# Reading a nanobody interface on a RidA family protein, one mutation at a time

## The starting design and how it sits

The target is a bacterial RidA family protein, or perhaps one domain of it. The binder is a nanobody, a single antibody domain that reaches its target mainly through three loops, CDR1, CDR2 and CDR3. Residues in both chains are numbered sequentially along the sequences shown.

Target sequence: MAQARQVFDNLRQTLAAAGCSFGDVVKVTLFLTDVSDRSRINSVRQEHFGASRPASTLVEVSALAVPGAKVEVEAIAVMPS

Starting binder sequence: QVQLQESGGGLVQAGGSLKLSCTASGLTSSNYIMGWFRQIARKKREFVASIYVPTGKTNYLDSVKGRFIISRDDAKNTLYLQMNSLKPEDTAVYYCAADPVEGRTVRVGGFEYWGQGTQVTVSS

Structure prediction before any mutation:
């Protein structure tokens, strides 16, 4: 839960650097080391994206590159004109 | 290869000003976002300011808006951050970063290129 909120907060800051919000995201990919966390991750995702419905992928992986990491998120956004 | 090198950090009293520079080499297109992030002790790294190179559009962290000014000299491939009205809470390691953009599409997972950082210390 705490790691999930941290990765979405990090995503918010990266979006802000591009002049974007979560509403500008068209694709999101979530990587988990334990897929049993899916429902908790989905609640945090919904909290941030709200009514936005980007194309979404969630997968389990054997490990993430940062030691101790349980979740990673990346996204594709379209910059507003 | 892309290299970013920051300079201009130092010690300054509260209320003072400092100008950071970041020289970029190896960028192969003009379609990128450049920006500044900072690492405050015992906190996560946070976005400070950015500029979208093709248009010059800027974005700022709310707490620095009106005090910090990001700018770029295209001829020198140099990014600047003019920091005015500095406060002790602005004390951090400041990082220059760059991220390529394809069309208007941004891959949001972190910036691709980073400098090594420059220390800014604001004394009370």
């Amino acid at each position: 839960m705490a790691q999930a909120r941290q990765v979405f907060d990090n995503l918010r800051q990266t979006l802000a650097a591009a002049g974007c919000s979560f509403g500008d995201v068209v694709k999101v990919t979530l990587f988990l080391t334990d897929v049993s966390d899916r429902s908790r991750i989905n609640s945090v995702r919904q909290e941030h994206f709200g009514a936005s419905r980007p194309a979404s992928t969630l997968v389990e992986v054997s490990a993430l590159a940062v030691p101790g990491a349980k979740v990673e998120v990346e996204a594709i956004a379209v910059m507003p004109s | 290869q892309v290299q970013l090198q920051e300079s201009g950090g130092g010690l300054v009293q509260a209320g003072g000003s400092l100008k950071l520079s970041c020289t970029a080499s190896g960028l192969t297109s003009s379609n990128y976002i450049m920006g500044w992030f900072r690492q405050i002790a015992r906190k996560k790294r946070e976005f400070v300011a950015s500029i979208y190179v093709p248009t010059g559009k800027t974005n700022y962290l709310d707490s620095v808006k009106g005090r910090f000014i990001i700018s770029r000299d295209d001829a020198k491939n140099t990014l600047y951050l003019q920091m005015n009205s500095l406060k002790p809470e602005d004390t951090a390691v400041y990082y220059c970063a760059a991220d390529p953009v394809e069309g208007r599409t941004v891959r949001v997972g972190g910036f691709e290129y980073w400098g090594q950082g420059t220390q800014v210390t604001v004394s009370s």

The structures here are computed, and so is every effect on binding: treat them as reasonable guesses from a prediction model, not as laboratory measurements.

In the starting model, the binder covers a mostly nonpolar patch of the target. One side of the patch is a helix, including L11, T14, L15, A17 and A18. The other is a strand, V73 to V78, leading into a tail of M79, P80 and S81.

The binder's CDR3 runs beside that strand. Backbone hydrogen bonds link binder R104 to target M79, V106 to A77, and V108 to A75. The side chain of R104 also bonds to the backbone of M79. V108 rests against both helix and strand, while F111 contacts T14 and A17. In CDR2, S50 meets A17 and Y52 meets M79; in CDR1, I33 contacts A18 and M79. From the framework, K44 forms a salt bridge with D9, and F47 contacts A16 and A17 while its backbone bonds to Q13.

For each candidate below, the question is how it compares with the parent, the best design so far.

## CDR3 beside the strand, CDR2 over the helix

What happens to binding if we go with V108L? In the parent, V108 packs against target residues L11, T14, L15 and A75, and its backbone bonds to A75.

Prediction: nothing much; binding is roughly unchanged, and the parent stays. L108 keeps all those contacts and adds A77. Both side chains are nonpolar and similar in size, which probably explains the small effect.

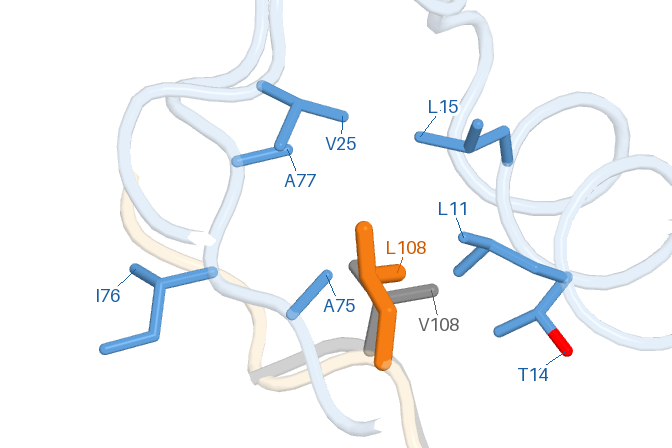
Close-up of V108L with target residues L11, T14, L15, V25, A75, I76 and A77; the old side chain is gray, the new one orange and the target blue. These views use one predicted model apiece and draw its polar contacts as dashes; some don't hold up in repeat predictions, and the text doesn't count them.

Does N59L disrupt the binder's association with the target? N59, in CDR2, makes only light contact with A16, A17, A18 and G19 at the end of the target helix.

Prediction: yes, association is disrupted, and the parent is kept. The model no longer places the binder reliably, so there are no new contacts to read. Leucine gives up asparagine's polar group, which may matter here, although such light contacts do not prove it.

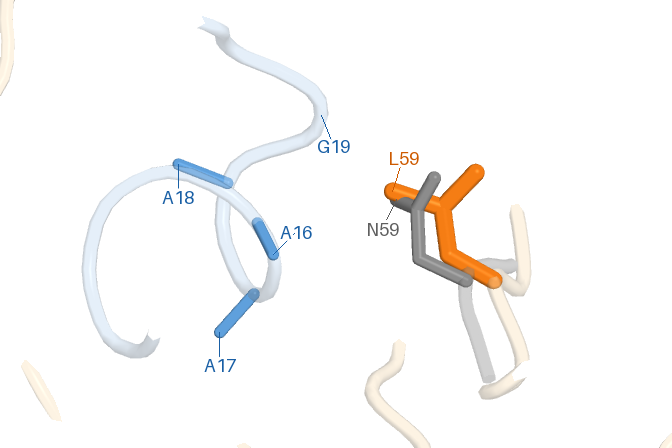
Close-up of N59L with target residues A16, A17, A18 and G19.

Does the T105I variant weaken or strengthen the association of the binder with the target? T105, in CDR3, lightly touches I76, A77 and V78 on the target strand.

Prediction: it does neither, so the parent stays in place. I105 still only grazes I76 and A77. Elsewhere, binder K44 now packs against D9, while V101 loses its contact with M79. The new side chain is more nonpolar but gains no firm contact, which fits a flat result.

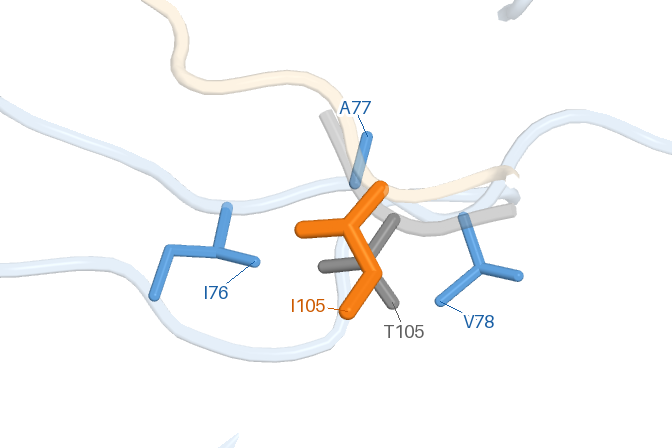
Close-up of T105I with target residues I76, A77 and V78.

What happens to binding if we go with S50I/R107L/G109R? S50 packs against A17, and its side chain bonds to that residue's backbone. R107 lightly touches A75, and G109 does the same to T14, V73 and E74.

Prediction: binding gets much weaker, and the parent carries on. The model finds no dependable arrangement for the complex. Isoleucine cannot replace serine's side-chain hydrogen bond, but with three mutations made together, the loss cannot be assigned to any one of them.

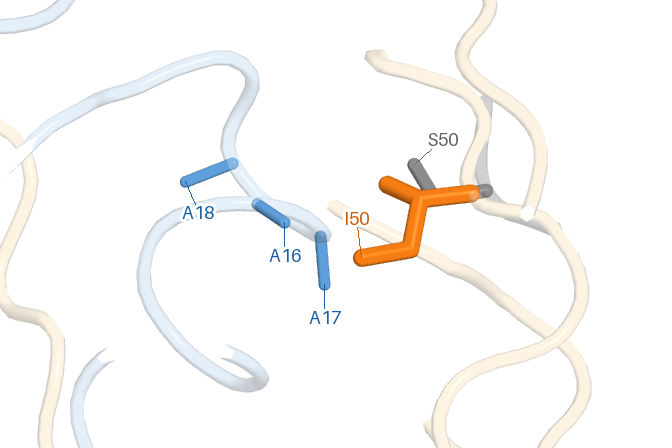
Close-up of S50I, laid onto the earlier design's pose, with target residues A16, A17 and A18.

Does S50L disrupt the binder's association with the target? This candidate changes position 50 alone, where serine packs against A17 and bonds to its backbone.

Prediction: yes, association is strongly disrupted, and the parent is unchanged. Again the binder has no trustworthy placement. Leucine is larger than serine and cannot form its hydrogen bond, so this spot probably favors something small and polar.

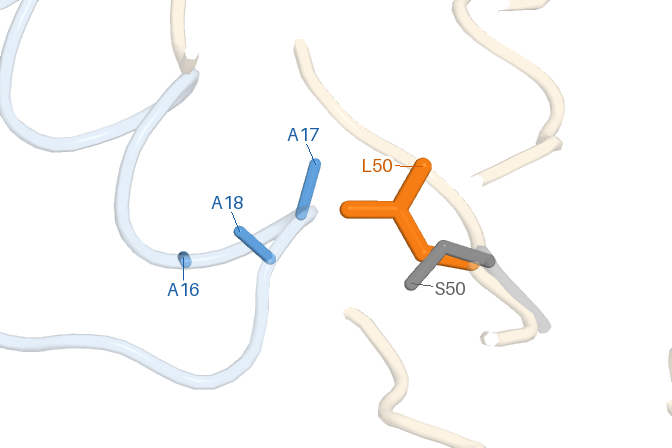
Close-up of S50L, laid onto the earlier design's pose, with target residues A16, A17 and A18.

Does the N59G variant weaken or strengthen the association of the binder with the target? The parent still has N59 lightly touching A16, A17, A18 and G19.

Prediction: it weakens it, and the parent remains. The binding arrangement becomes uncertain. Glycine removes the side chain entirely, whereas leucine kept the bulk but lost the polarity. Both results fit a useful role for asparagine's polar side chain, though the contacts alone do not show what that role is.

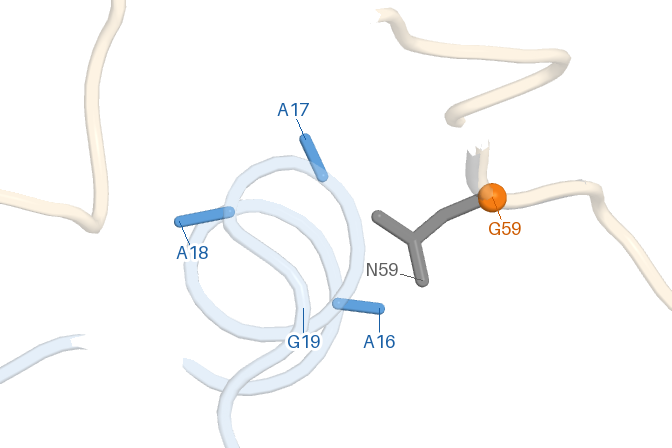
Close-up of N59G, laid onto the earlier design's pose, with target residues A16, A17, A18 and G19.

What happens to binding if we go with S50Y/Y52H/T105R? S50 holds A17 by packing and a hydrogen bond, Y52 packs against M79 in the target's tail, and T105 lightly touches I76, A77 and V78.

Prediction: binding gets much weaker, and the parent holds its place. No reliable pose emerges. Tyrosine is far bulkier than serine, which probably hurts beside A17, but the shares owed to Y52H and T105R remain unknown.

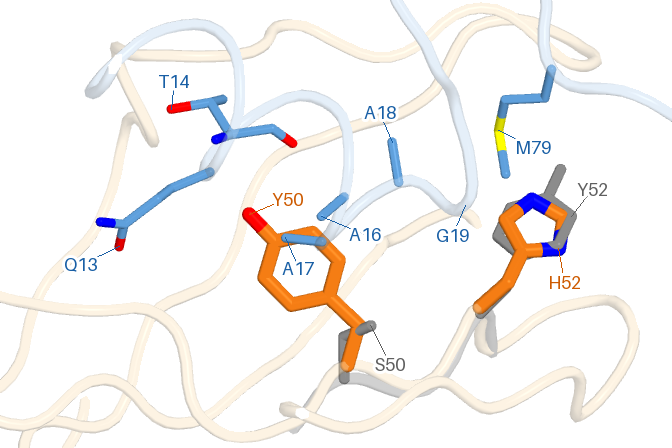
Close-up of S50Y and Y52H, laid onto the earlier design's pose, with target residues Q13, T14, A16, A17, A18, G19 and M79.

## The target's tail and the outer side of CDR3

Does Y52W disrupt the binder's association with the target? Y52 packs against M79.

Prediction: no, association is promoted, and this candidate becomes the new parent. W52 still packs against M79. Nearby, R104 gains contact with S81, while V106 picks up A77 and lets go of A18. Tryptophan's larger aromatic surface probably suits the nonpolar methionine.

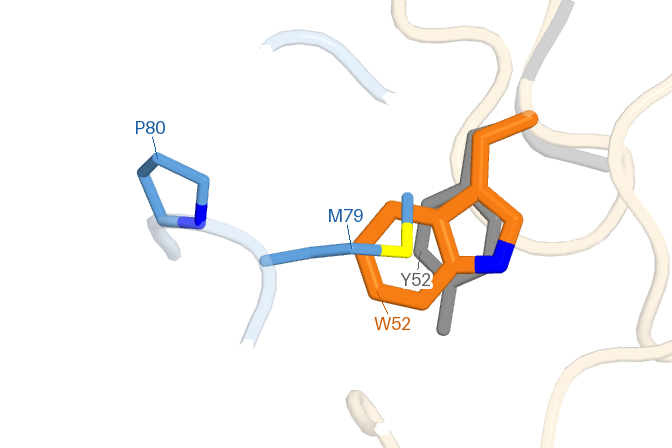
Close-up of Y52W with target residues M79 and P80.

Does the G109R variant weaken or strengthen the association of the binder with the target? In the new parent, G109 only brushes T14.

Prediction: it does neither, so the W52 design remains the parent. R109 now packs against E74. Their opposite charges look compatible, but the model shows contact without a salt bridge, perhaps why there is no clear benefit.

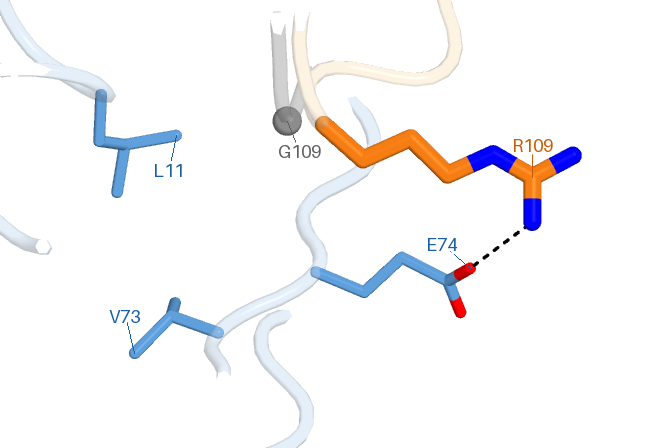
Close-up of G109R with target residues L11, V73 and E74.

What happens to binding if we go with T105F? T105 lightly touches I76, A77 and V78.

Prediction: nothing much; it is roughly unchanged, and the parent stays. F105 does pack more firmly, against I76 and V78, and the side chain of binder K57 gains a hydrogen bond to the backbone of S81. The added contacts do not explain why the predicted gain is absent.

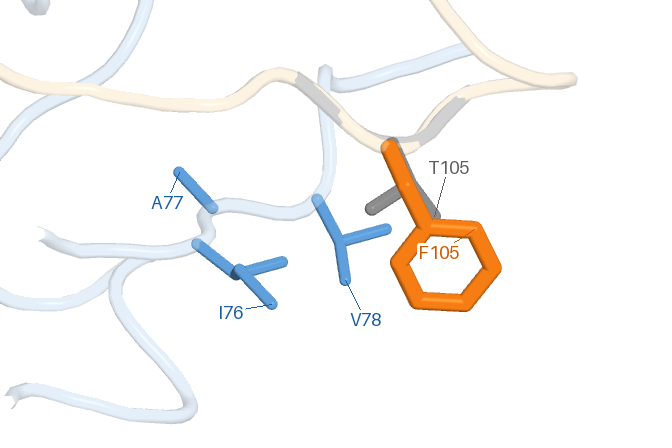
Close-up of T105F with target residues I76, A77 and V78.

Does S50F/G110V/F111I disrupt the binder's association with the target? S50 packs against A17 and bonds to its backbone, G110 lightly touches T14, and F111 packs against T14 and A17.

Prediction: yes, association is strongly disrupted, and the parent is retained. The complex loses its dependable pose. Phenylalanine is another large side chain that cannot make serine's hydrogen bond, a likely problem at position 50. The effects of G110V and F111I cannot be separated from it.

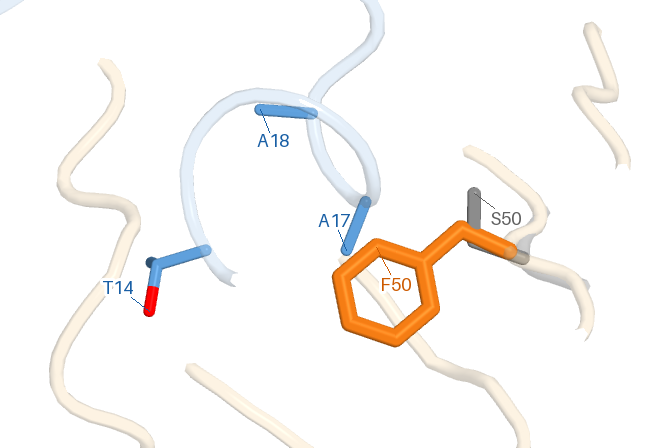
Close-up of S50F, laid onto the earlier design's pose, with target residues T14, A17 and A18.

## The middle of CDR3

Does the V106F variant weaken or strengthen the association of the binder with the target? V106 packs against A77 and shares a backbone hydrogen bond with it.

Prediction: it strengthens it, and the candidate becomes the parent. F106 keeps the backbone bond and reaches A18, C20, A77 and M79. V108 also gains I76, although K44 loses its salt bridge with D9. The larger nonpolar side chain probably covers more of this nonpolar surface.

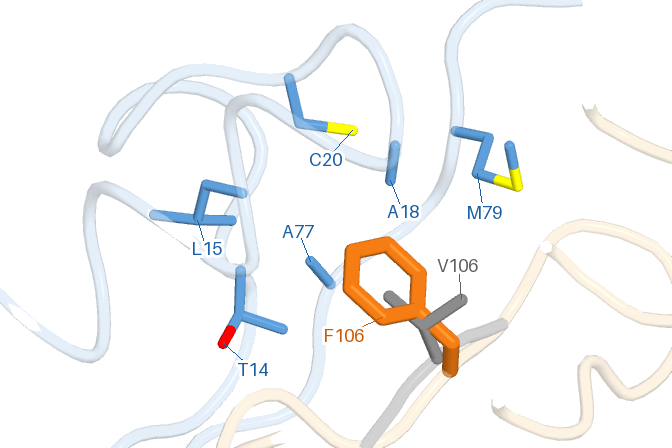
Close-up of V106F with target residues T14, L15, A18, C20, A77 and M79.

What happens to binding if we go with G110T? In this parent, the backbone of G110 bonds to T14.

Prediction: nothing really; it is roughly unchanged, and the parent stays. T110 only touches T14 lightly, but the backbone of neighboring G109 takes up a hydrogen bond to T14, and K44 regains its salt bridge with D9. These exchanges may roughly cancel out.

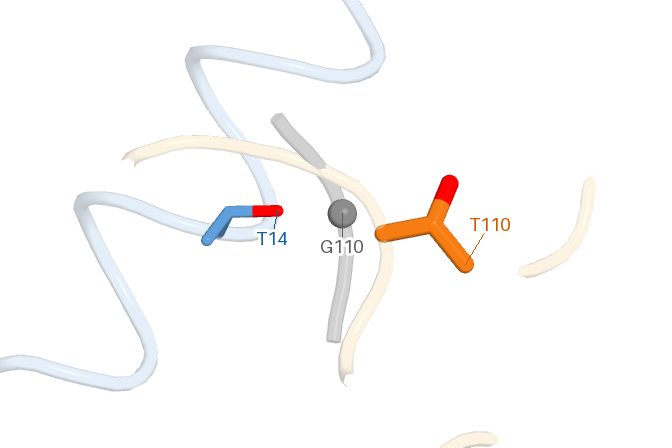
Close-up of G110T with target residue T14.

Does F106P disrupt the binder's association with the target? F106 packs against A18, C20, A77 and M79, and its backbone bonds to A77.

Prediction: yes, association is strongly disrupted, and F106 stays in the parent. The model cannot settle on a pose. Proline is rigid, lacks a backbone N–H and is smaller than phenylalanine, so it probably suits neither the backbone pairing nor the packing.

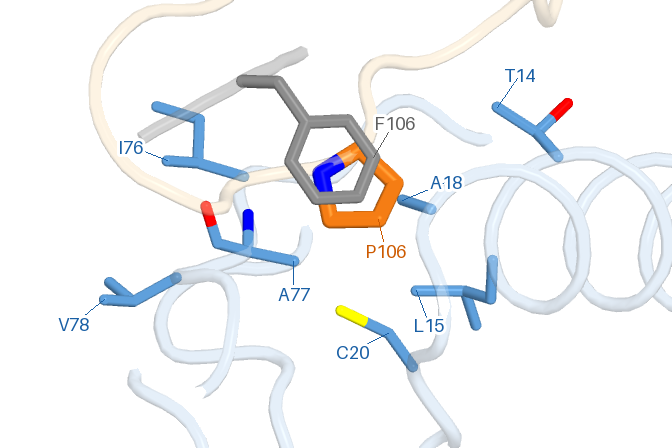
Close-up of F106P, laid onto the earlier design's pose, with target residues T14, L15, A18, C20, I76, A77 and V78.

Does the V108L variant weaken or strengthen the association of the binder with the target? The same mutation returns, now beside F106. Here V108 packs against L11, T14, L15, A75, I76 and A77, with its backbone bonded to A75.

Prediction: it weakens it greatly, and the parent keeps V108. L108 retains the backbone bond and contacts T14, L15, A75 and A77, adding V25 but losing L11 and I76. Leucine may be too large to fit well with bulky F106 close by.

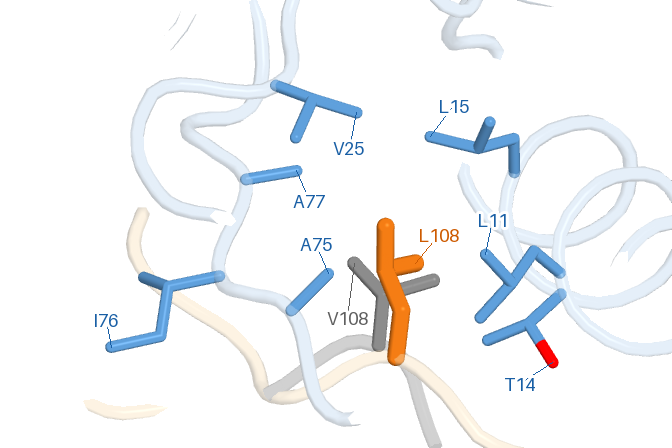
Close-up of V108L with target residues L11, T14, L15, V25, A75, I76 and A77.

What happens to binding if we go with T105F/F106V/G110T? T105 lightly touches I76, A77 and V78. F106 packs against A18, C20, A77 and M79 and bonds to A77 through its backbone. G110's backbone bonds to T14.

Prediction: it improves, and the triple mutant becomes the parent. F105 packs against I76 and V78, while V106 keeps its backbone bond and contacts A77 and M79. T110 touches T14 lightly, G109's backbone bonds to T14, and K44 packs against D9. V108 loses I76 and A77. Nonpolar bulk at 105 may offset its loss at 106, but the gain belongs to the combination.

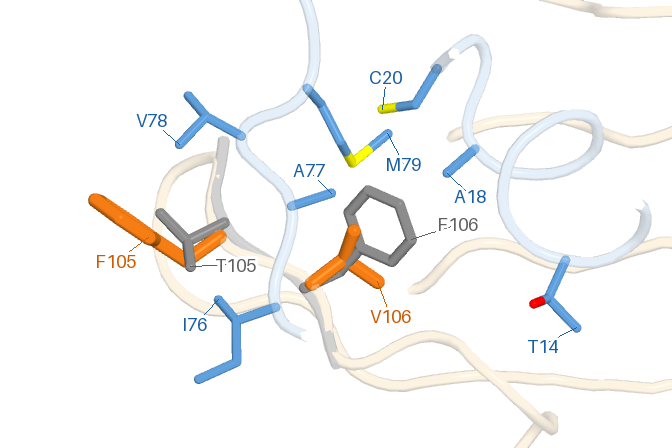
Close-up of F106V and T105F with target residues T14, A18, C20, I76, A77, V78 and M79.

Does V108L disrupt the binder's association with the target? Position 108 now sits among F105, V106 and T110. V108 packs against L11, T14, L15 and A75, and its backbone bonds to A75.

Prediction: no, association is promoted, and L108 enters the parent. It packs against T14, L15 and A18 and keeps the backbone bond, while F105 loses I76. The contact list does not grow, so it cannot fully explain the gain; leucine may simply fit better beside the smaller V106.

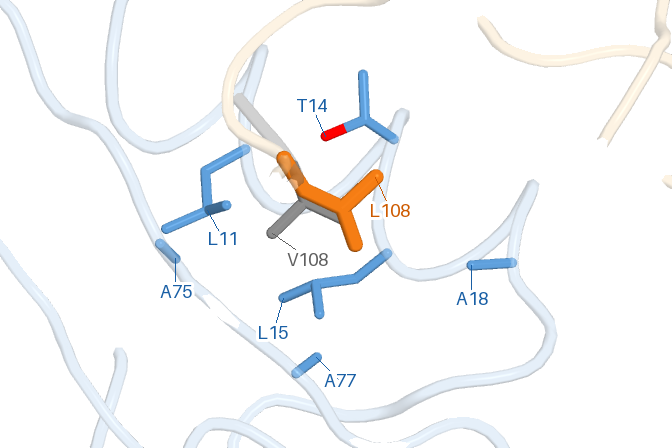
Close-up of V108L with target residues L11, T14, L15, A18, A75 and A77.

## CDR2 beside the tail

Does the W52F variant weaken or strengthen the association of the binder with the target? W52 packs against M79, near the place where K57's side chain bonds to the backbone of S81.

Prediction: it weakens it greatly, so the parent keeps W52. F52 still packs against M79, but the K57 bond to S81 is gone. Phenylalanine's smaller aromatic surface probably gives the tail less support.

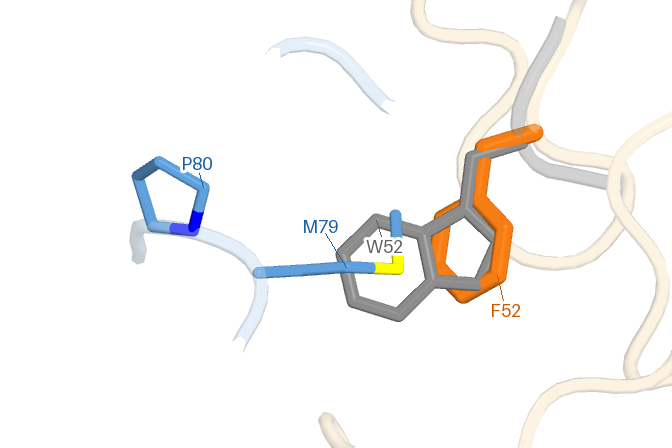
Close-up of W52F with target residues M79 and P80.

## The final design

The best design is therefore the last parent, carrying Y52W/T105F/V108L/G110T relative to the start. V106 is back to its original valine. Binding is predicted to be far better than for the starting design, and the model is confident in the interface.

Final binder sequence: QVQLQESGGGLVQAGGSLKLSCTASGLTSSNYIMGWFRQIARKKREFVASIWVPTGKTNYLDSVKGRFIISRDDAKNTLYLQMNSLKPEDTAVYYCAADPVEGRFVRLGTFEYWGQGTQVTVSS

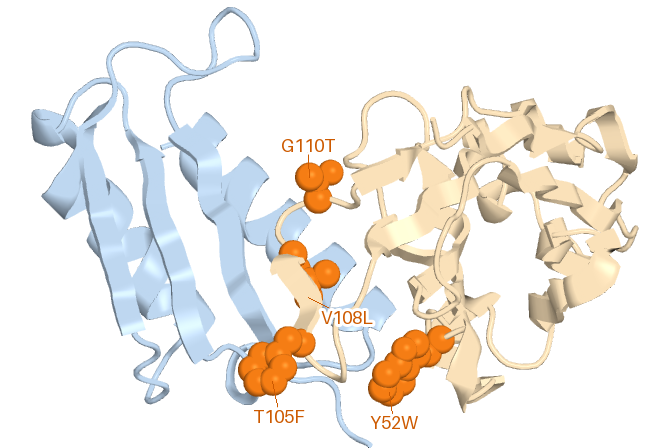
The whole final complex, with the target pale blue, the binder pale orange and the side chains that differ from the start shown as orange spheres.

## What this target wants from a binder

The predictions favor a small, polar residue at binder position 50, facing target A17. Serine packs there and makes a side-chain hydrogen bond. Leucine alone is predicted to be very harmful, and the candidates with isoleucine, tyrosine or phenylalanine also fare far worse, though each carries other mutations. Nearby, asparagine at 59 is worth keeping: both leucine and glycine are predicted to weaken binding.

At position 52, facing M79, the predictions favor a large aromatic side chain, with tryptophan ahead of tyrosine and far ahead of phenylalanine. Histidine appears only alongside a harmful class of change at 50, so its own effect is unclear.

Along the target strand, CDR3 needs to preserve its backbone pairing. Position 106 accepts nonpolar valine or phenylalanine, depending on its neighbors, but proline is best avoided. Position 108 wants a nonpolar side chain between helix and strand. Leucine there is neutral in the starting design, very unfavorable beside F106, and helpful beside V106 once F105 and T110 are present. Neighboring positions should be chosen together.

Positions 105, 109 and 110 look more tolerant: T105I, T105F, G109R and G110T each have little predicted effect alone. F105 and T110 do belong to a successful combination, but their separate contributions there are unknown.

Finally, the modelled interface supports keeping R104 against the tail, K44 near acidic D9, and F47 and F111 against the helix. Those roles are read from contacts; only F111 is changed here, and never on its own. Overall, the predictions favor nonpolar packing matched in size to its neighbors, an intact backbone pairing along the strand, and no bulk where S50 meets A17.